A binder for this site has to cover a surface that is part greasy and part polar. On the target, a DUF1330 domain-containing protein from Gammaproteobacteria, a helical stretch and nearby strands present methionines, a proline and aromatic rings among a lysine, glutamines and serines. The problem is to shield the nonpolar groups from water without stranding the polar ones.

The target sequence is: MAAYLLIQATIEDMAAFKRYTAVVPQLVQKYGGQYVVMESNHVLLEGKHKPGSVVLSTWPDEAAAQKFWQSDEYSAAKQLRHGSGKFHVMLLHSLGA

The starting design, a 63-residue minibinder that meets it with two helices, is: SKAKLRAIDRYYNNLFMRALADLILAVRALGGRSKAEFKRLQKRFVERADRIIEGHRAARAAQ

Computed backbone of the complex, before any changes:
């Protein structure tokens, strides 16, 4: 069953974040993920919570998403964004079929 | 003013996210078959991102 990684981010140091964003698209593709949302123009329709940027990727299953997230390659990439902003990352599951 | 600085930051963050989205779409179009092409796309993104970062710094300094 499909899984998703939802990232809500506030970017505070764009130069630091650049180093992370330069390498992660290849890793996402290598581990079987696909980006479906990548923007900062999202519209808040109700409530008070509005992250600065939203990223959503889809994965063939949770095992694929976890393999990416726990990989040494992603761990190294994640260090590149250390201190670049505030990040909230959730692993989500499809309702199934 | 703080409102002007927030608008400048939002504008350049949006440009950065658009550059990243363009990288994502280009990487997807390759289908994962060429390391040399990935590196070329990464370089193009970094060059574009560097221009955005420099523009952001200049716009903030002008305030």
């Amino acid at each position: 069953m499909a899984a998703y990684l939802l990232i809500q981010a506030t970017i505070e140091d764009m130069a630091a974040f650049k180093r992370y964003t330069a390498v992660v698209p290849q890793l996402v593709q290598k581990y079987g993920g696909q980006y479906v949302v990548m923007e900062s123009n999202h519209v808040l329709l109700e409530g008070k919570h509005k992250p600065g940027s939203v990223v959503l990727s889809t994965w063939p299953d949770e095992a694929a998403a976890q393999k990416f997230w726990q990989s040494d390659e992603y761990s190294a990439a994640k260090q590149l964004r250390h201190g670049s902003g505030k990040f909230h990352v959730m692993l989500l599951h499809s309702l199934g079929a | 003013s703080k409102a002007k600085l927030r608008a400048i930051d939002r504008y350049y963050n949006n440009l950065f996210m658009r550059a990243l989205a363009d990288l994502i779409l280009a990487v997807r179009a390759l289908g994962g078959r060429s390391k040399a092409e990935f590196k070329r796309l990464q370089k193009r993104f970094v060059e574009r991102a560097d221009r955005i970062i420099e523009g952001h710094r200049a716009a903030r300094a002008a305030q």

All structures and effects described here are computed predictions, judged at the binding interface, and none is measured. Each step makes one mutation in the current lead, meaning the best design so far.

The first step is F16T, in the binder's first helix, where the phenylalanine rests against the target's M14, F17 and K18. With threonine tried here, modelled binding drops sharply, and the starting design stays the lead. The variant cannot be placed on the target with confidence, so there are no new contacts to read. A small, polar side chain probably cannot fill the nonpolar space that the ring occupies.

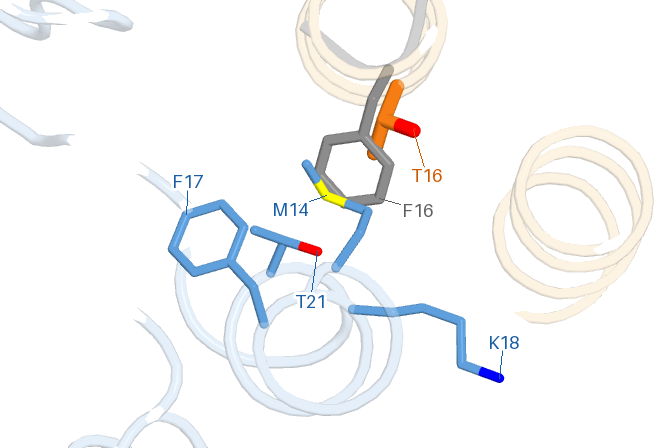
F16T beside target M14, F17, K18 and T21, with the old side chain in gray, the new one in orange and target residues in blue. Here and below, any dashes link polar atoms that lie close in one sampled model; the description keeps to bonds found in a majority of the models.

I52M changes a second-helix isoleucine that only grazes target M14. This variant is predicted to bind less strongly and is set aside. The methionine finds no lasting contact with the target, and with so little contact to lose, the interface does not readily explain the decline.

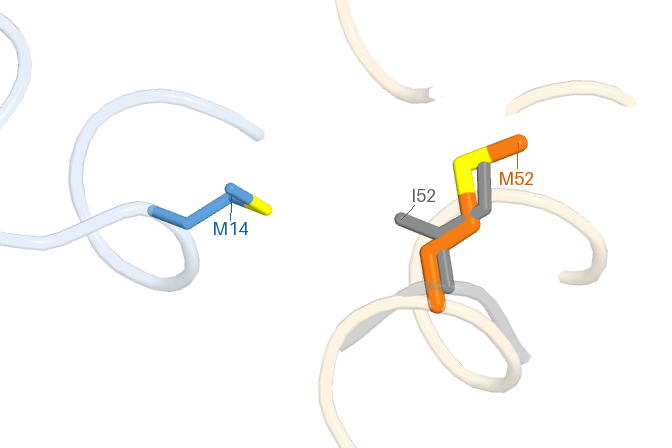
I52M, shown with target M14.

Back on the first helix, L20I rearranges the branching of a leucine that lies against target T21 and M38. With isoleucine in place, predicted binding stays about level, so leucine remains. The new side chain keeps both partners and adds target F17, while binder F16, V27 and F45 pick up target I11, P25 and K18, respectively. Extra contacts do not necessarily add up to a better design.

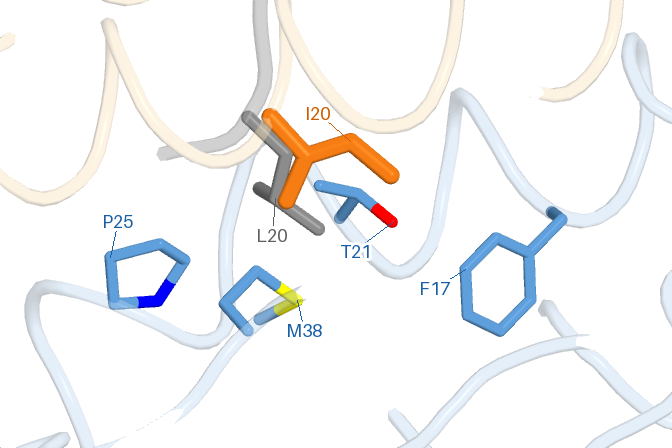
L20I among target F17, T21, P25 and M38.

L20F puts an aromatic ring in place of that same leucine, next to target T21 and M38. It makes for a better predicted binder and becomes the current lead. The phenylalanine holds the old contacts and extends to target V24 and P25. Nearby, binder L23 gains target A22 and binder V27 gains target P25, though binder M17 loses target E39. Fuller coverage of the target helix may be what helps in this background.

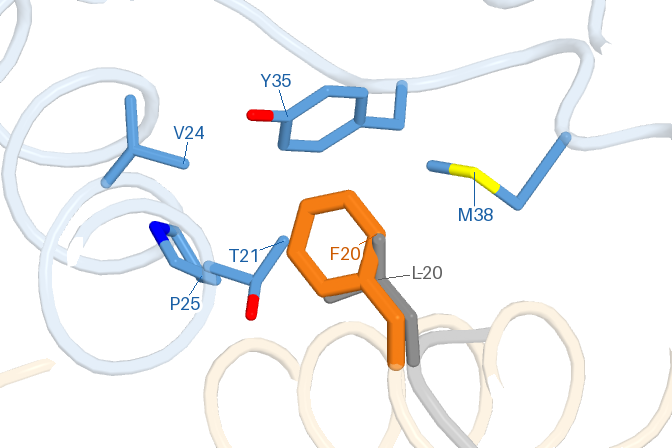
L20F with target T21, V24, P25, Y35 and M38.

On the second helix, D50S removes an aspartate that forms a salt bridge with target K18. Once this change is made, binding is expected to stay roughly level with the current lead, which keeps its aspartate. Serine hydrogen-bonds to the same lysine, and binder I53 and H56 gain contact with target K18 and M14, while binder N14 loses its bond to target N41. A neutral polar partner seems to serve the lysine about as well as a charged one.

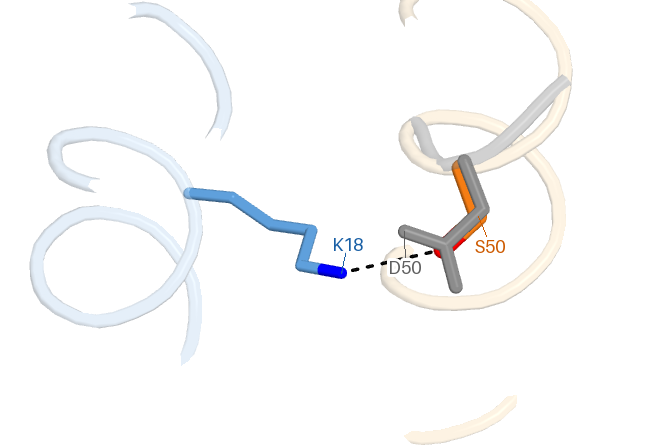
D50S next to target K18.

F20T exchanges the ring touching target T21, V24, P25 and M38 for a small, polar side chain. When threonine is tried, modelled binding holds about steady, and the lead retains F20. Threonine reaches only target T21 and M38; binder N14 also lets go of target N41, and binder R28 of target Q34. This tolerance cautions against treating the ring's longer reach as essential.

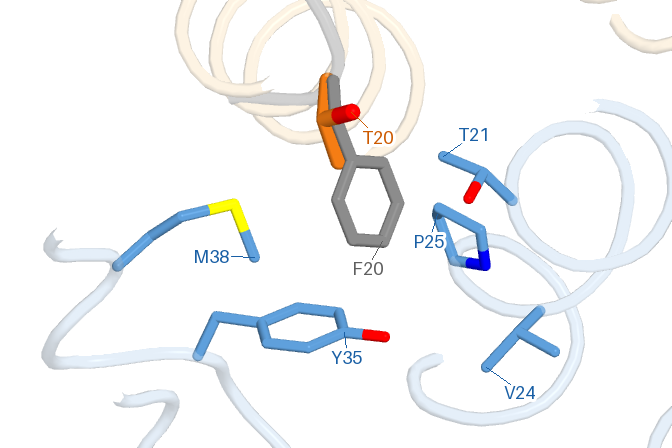
F20T, drawn with target T21, V24, P25, Y35 and M38.

Farther along the first helix, V27S replaces a valine that sits against target P25. The variant is predicted to bind about as strongly and is not carried forward. Serine just brushes target Q29. Binder M17 and L23 lose target M38 and A22, while binder H56 gains target M14. The valine's contact with the proline appears dispensable, as might be expected at the rim of an interface.

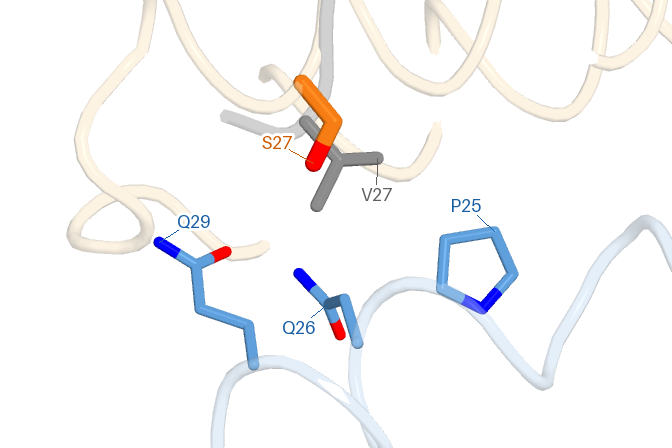
V27S near target P25, Q26 and Q29.

L23F enlarges a first-helix leucine that covers target A22 and P25. With phenylalanine in place, predicted binding rises, and the current lead now carries both L20F and L23F. The ring has the same partners as the leucine, while binder Q42 settles against target A22 and binder I53 against target K18. Alanine and proline offer a low, nonpolar surface, which a broad ring plausibly covers better than a branched chain.

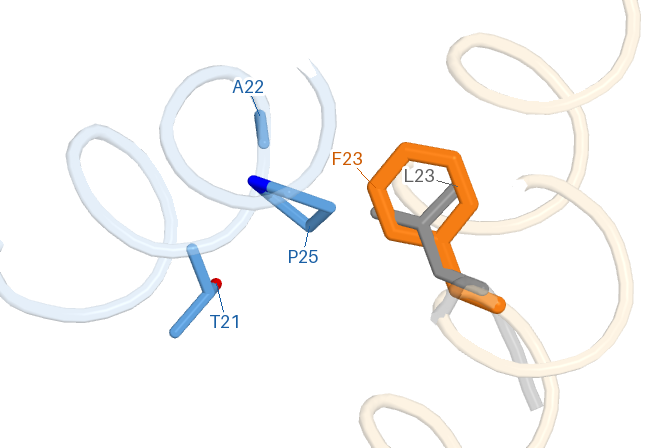
L23F alongside target T21, A22 and P25.

R28Q takes the charge off a first-helix arginine that leans on target Q34 and hydrogen-bonds to the backbone of target Y35. After the swap, binding is expected to be on a par with the current lead, so arginine stays. Glutamine preserves both interactions and also rests against Y35, and the backbones of binder V27 and G32 bond to target Q29. An amide can donate a hydrogen bond too, so the charge seems unnecessary.

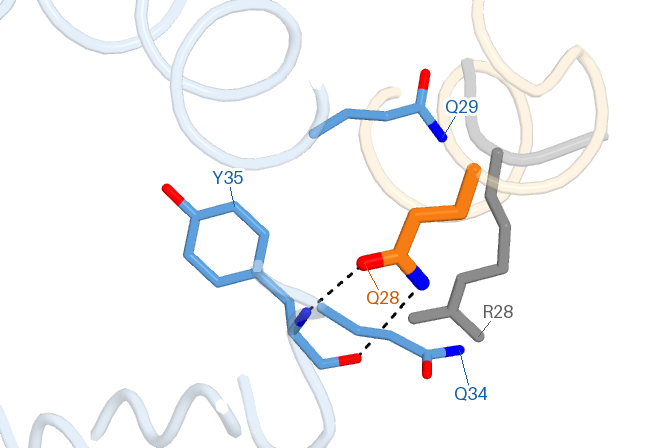
R28Q with target Q29, Q34 and Y35.

R28K keeps the charge but changes the group that meets target Q34 and the Y35 backbone. Trying lysine leaves computed binding about steady and the lead unchanged. Lysine only skims target Q29 and Q34, the backbone bond is gone, and binder R10 comes near the like-charged target K50. Apparently that hydrogen bond is not critical either.

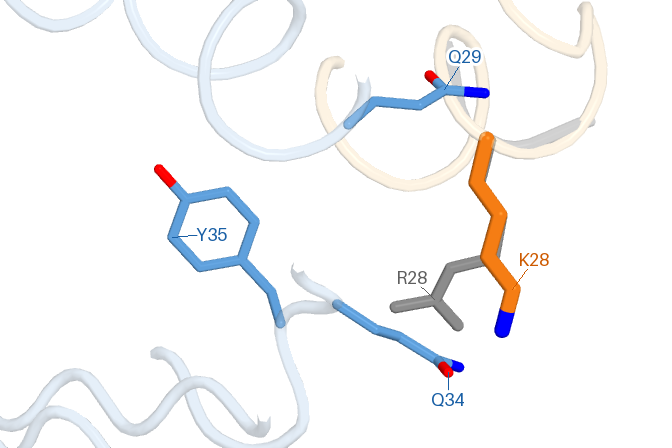
R28K beside target Q29, Q34 and Y35.

Y11K alters a first-helix tyrosine that has no consistent contact with the target. The variant is expected to bind about as well and is not kept. Lysine makes no stable contact either, which likely explains why such a large change in chemistry matters so little.

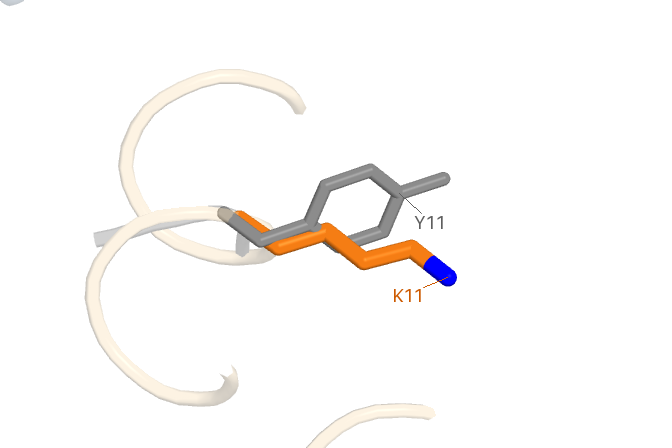
Y11K, with no target residue close enough to be drawn.

A49E introduces a longer, acidic side chain where a second-helix alanine lies against target K18. With glutamate in place, predicted binding falls steeply, so alanine stays. The glutamate still touches K18 and hydrogen-bonds to target T21, but shows no salt bridge. Over on the first helix, binder M17, F20 and F23 lose target M38, V24 and A22, respectively. The likely trouble is a bulky, charged group in a tight space, disturbing the fit of the neighboring helix.

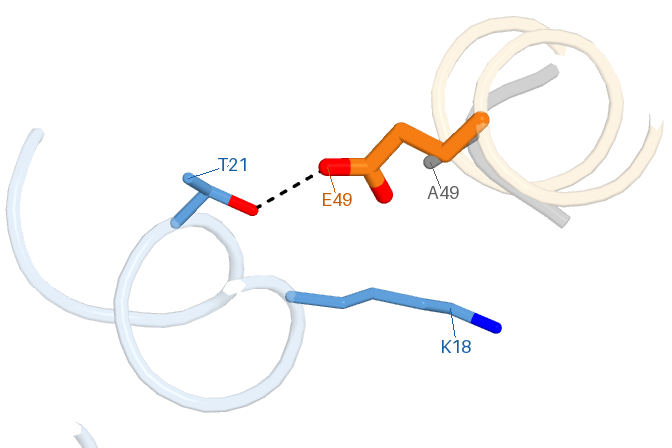
A49E next to target K18 and T21.

F20L restores the original leucine in place of the ring that spans target T21, V24, P25 and M38, this time with binder F23 present. The result is an essentially unchanged binder in the prediction, and F20 remains. Leucine contacts just target T21 and M38, and binder M17 regains target E39. The ring's earlier advantage seems to depend on context, perhaps because F23 now covers target P25 well enough.

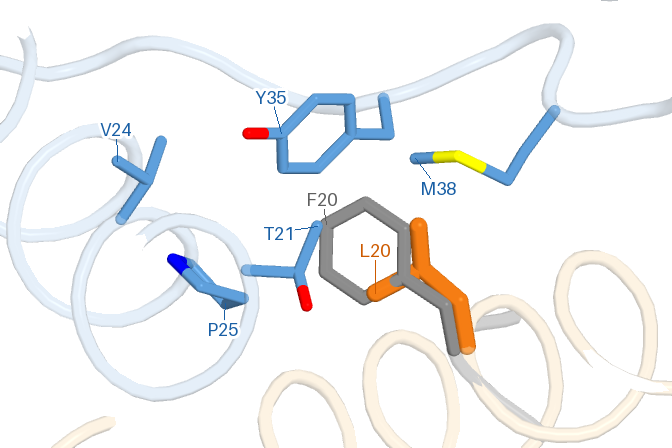
F20L among target T21, V24, P25, Y35 and M38.

M17F swaps a flexible first-helix methionine, lying against target M38 and S53, for a rigid ring. With this mutation, binding is expected to roughly match the current lead, which keeps methionine. Phenylalanine retains both partners and reaches the target's I11 and F17, while binder Q42 loses its packing against target A22. There appears to be room for a ring, but no net reward for it.

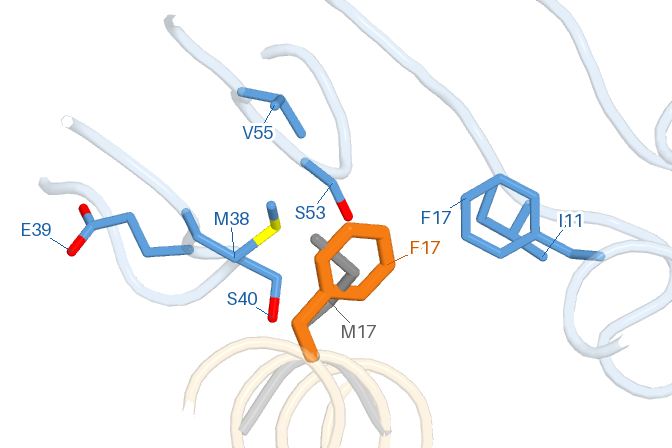
M17F with the target's I11, F17, M38, E39, S40, S53 and V55.

V27I adds a carbon to a valine that, in the current lead, only grazes target P25 and Q29. When isoleucine is tried, modelled binding hardly moves, and valine is retained. Isoleucine makes firmer contact with P25, but binder M17, F20 and Q42 lose packing against target M38, V24 and A22. Since serine is also tolerated, this position probably contributes little.

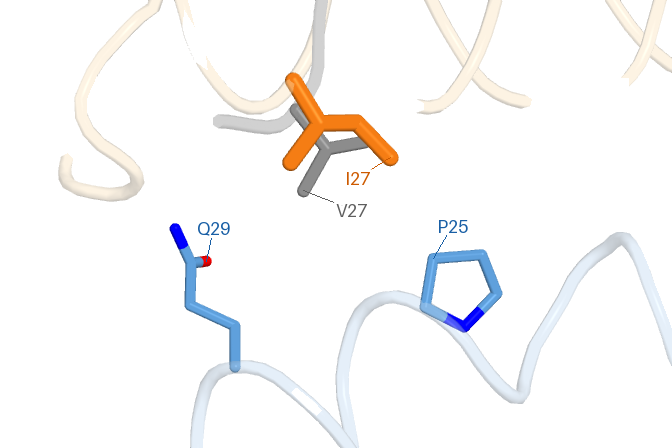
V27I near target P25 and Q29.

I24T places a smaller side chain with a hydroxyl where a first-helix isoleucine touches target P25, Y35 and M38. This variant is predicted to bind more strongly, and it becomes the current lead. Threonine keeps Y35 and M38 but gives up P25, and binder M17 regains target E39. No new hydrogen bond appears, so the contacts leave the gain largely unexplained; less bulk may let the helix sit more comfortably.

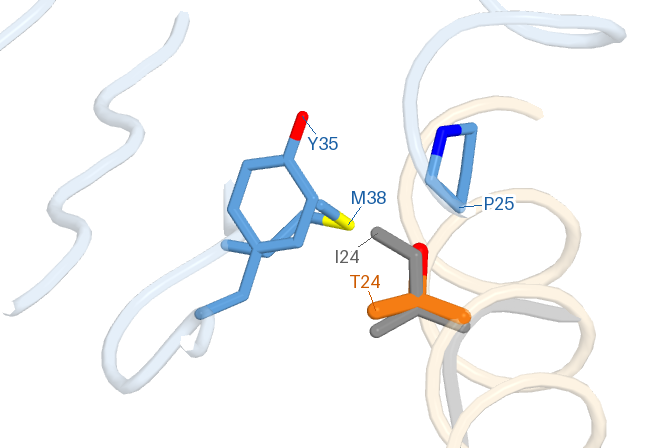
I24T, shown with target P25, Y35 and M38.

T24W replaces that threonine, which rests on target Y35 and M38, with a bulky tryptophan. Once it is in, binding is expected to stay about level with the current lead, so threonine is kept. Tryptophan spreads over target P25, V28, Q29, Q34 and Y35 but leaves M38, and binder R28 loses its packing on Q34. It seems to trade one patch for another, so small size alone cannot be the rule here.

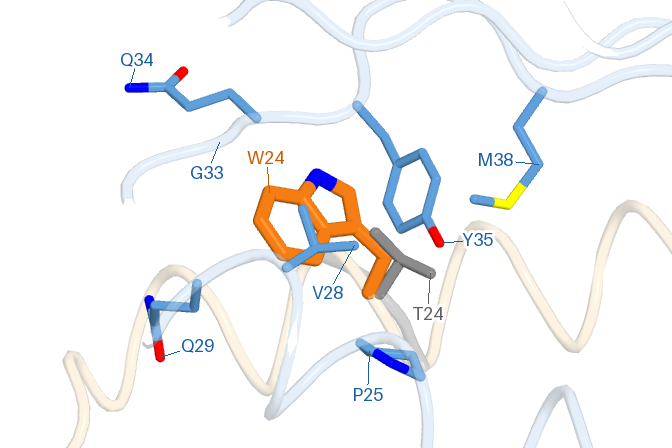
T24W among target P25, V28, Q29, G33, Q34, Y35 and M38.

The best design overall combines L20F, L23F and I24T. It ranks far above the start in predicted binding, and its interface is modelled with confidence.

Its sequence is: SKAKLRAIDRYYNNLFMRAFADFTLAVRALGGRSKAEFKRLQKRFVERADRIIEGHRAARAAQ

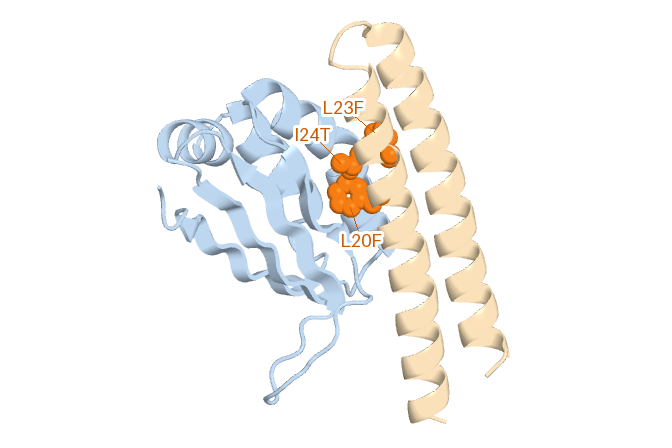
The whole final complex, with the target in pale blue, the binder in pale orange and the side chains that differ from the start as orange spheres.

The predictions favor a largely nonpolar face on the binder's first helix, with F16 against target M14, F17, K18 and T21, and a second phenylalanine at binder position 23 over target A22 and P25. Binder position 20 is more forgiving: phenylalanine helps in one background, but every residue tried reaches target T21 and M38. At binder position 24, beside target Y35, threonine is preferred to isoleucine, and tryptophan does about as well as threonine. Binder position 17 accepts methionine or phenylalanine against target M38 and S53.

Around this core, the predictions allow latitude at binder positions 11, 27 and 28, and either aspartate or serine at position 50, facing target K18. Binder N13, N14 and Q42 supply hydrogen bonds, and F38, F45, V46 and I53 add packing, though none of these is varied. The changes to avoid, as modelled, are methionine for the binder's I52 and, above all, shrinking its F16 to threonine or putting glutamate where its small A49 lies against target K18.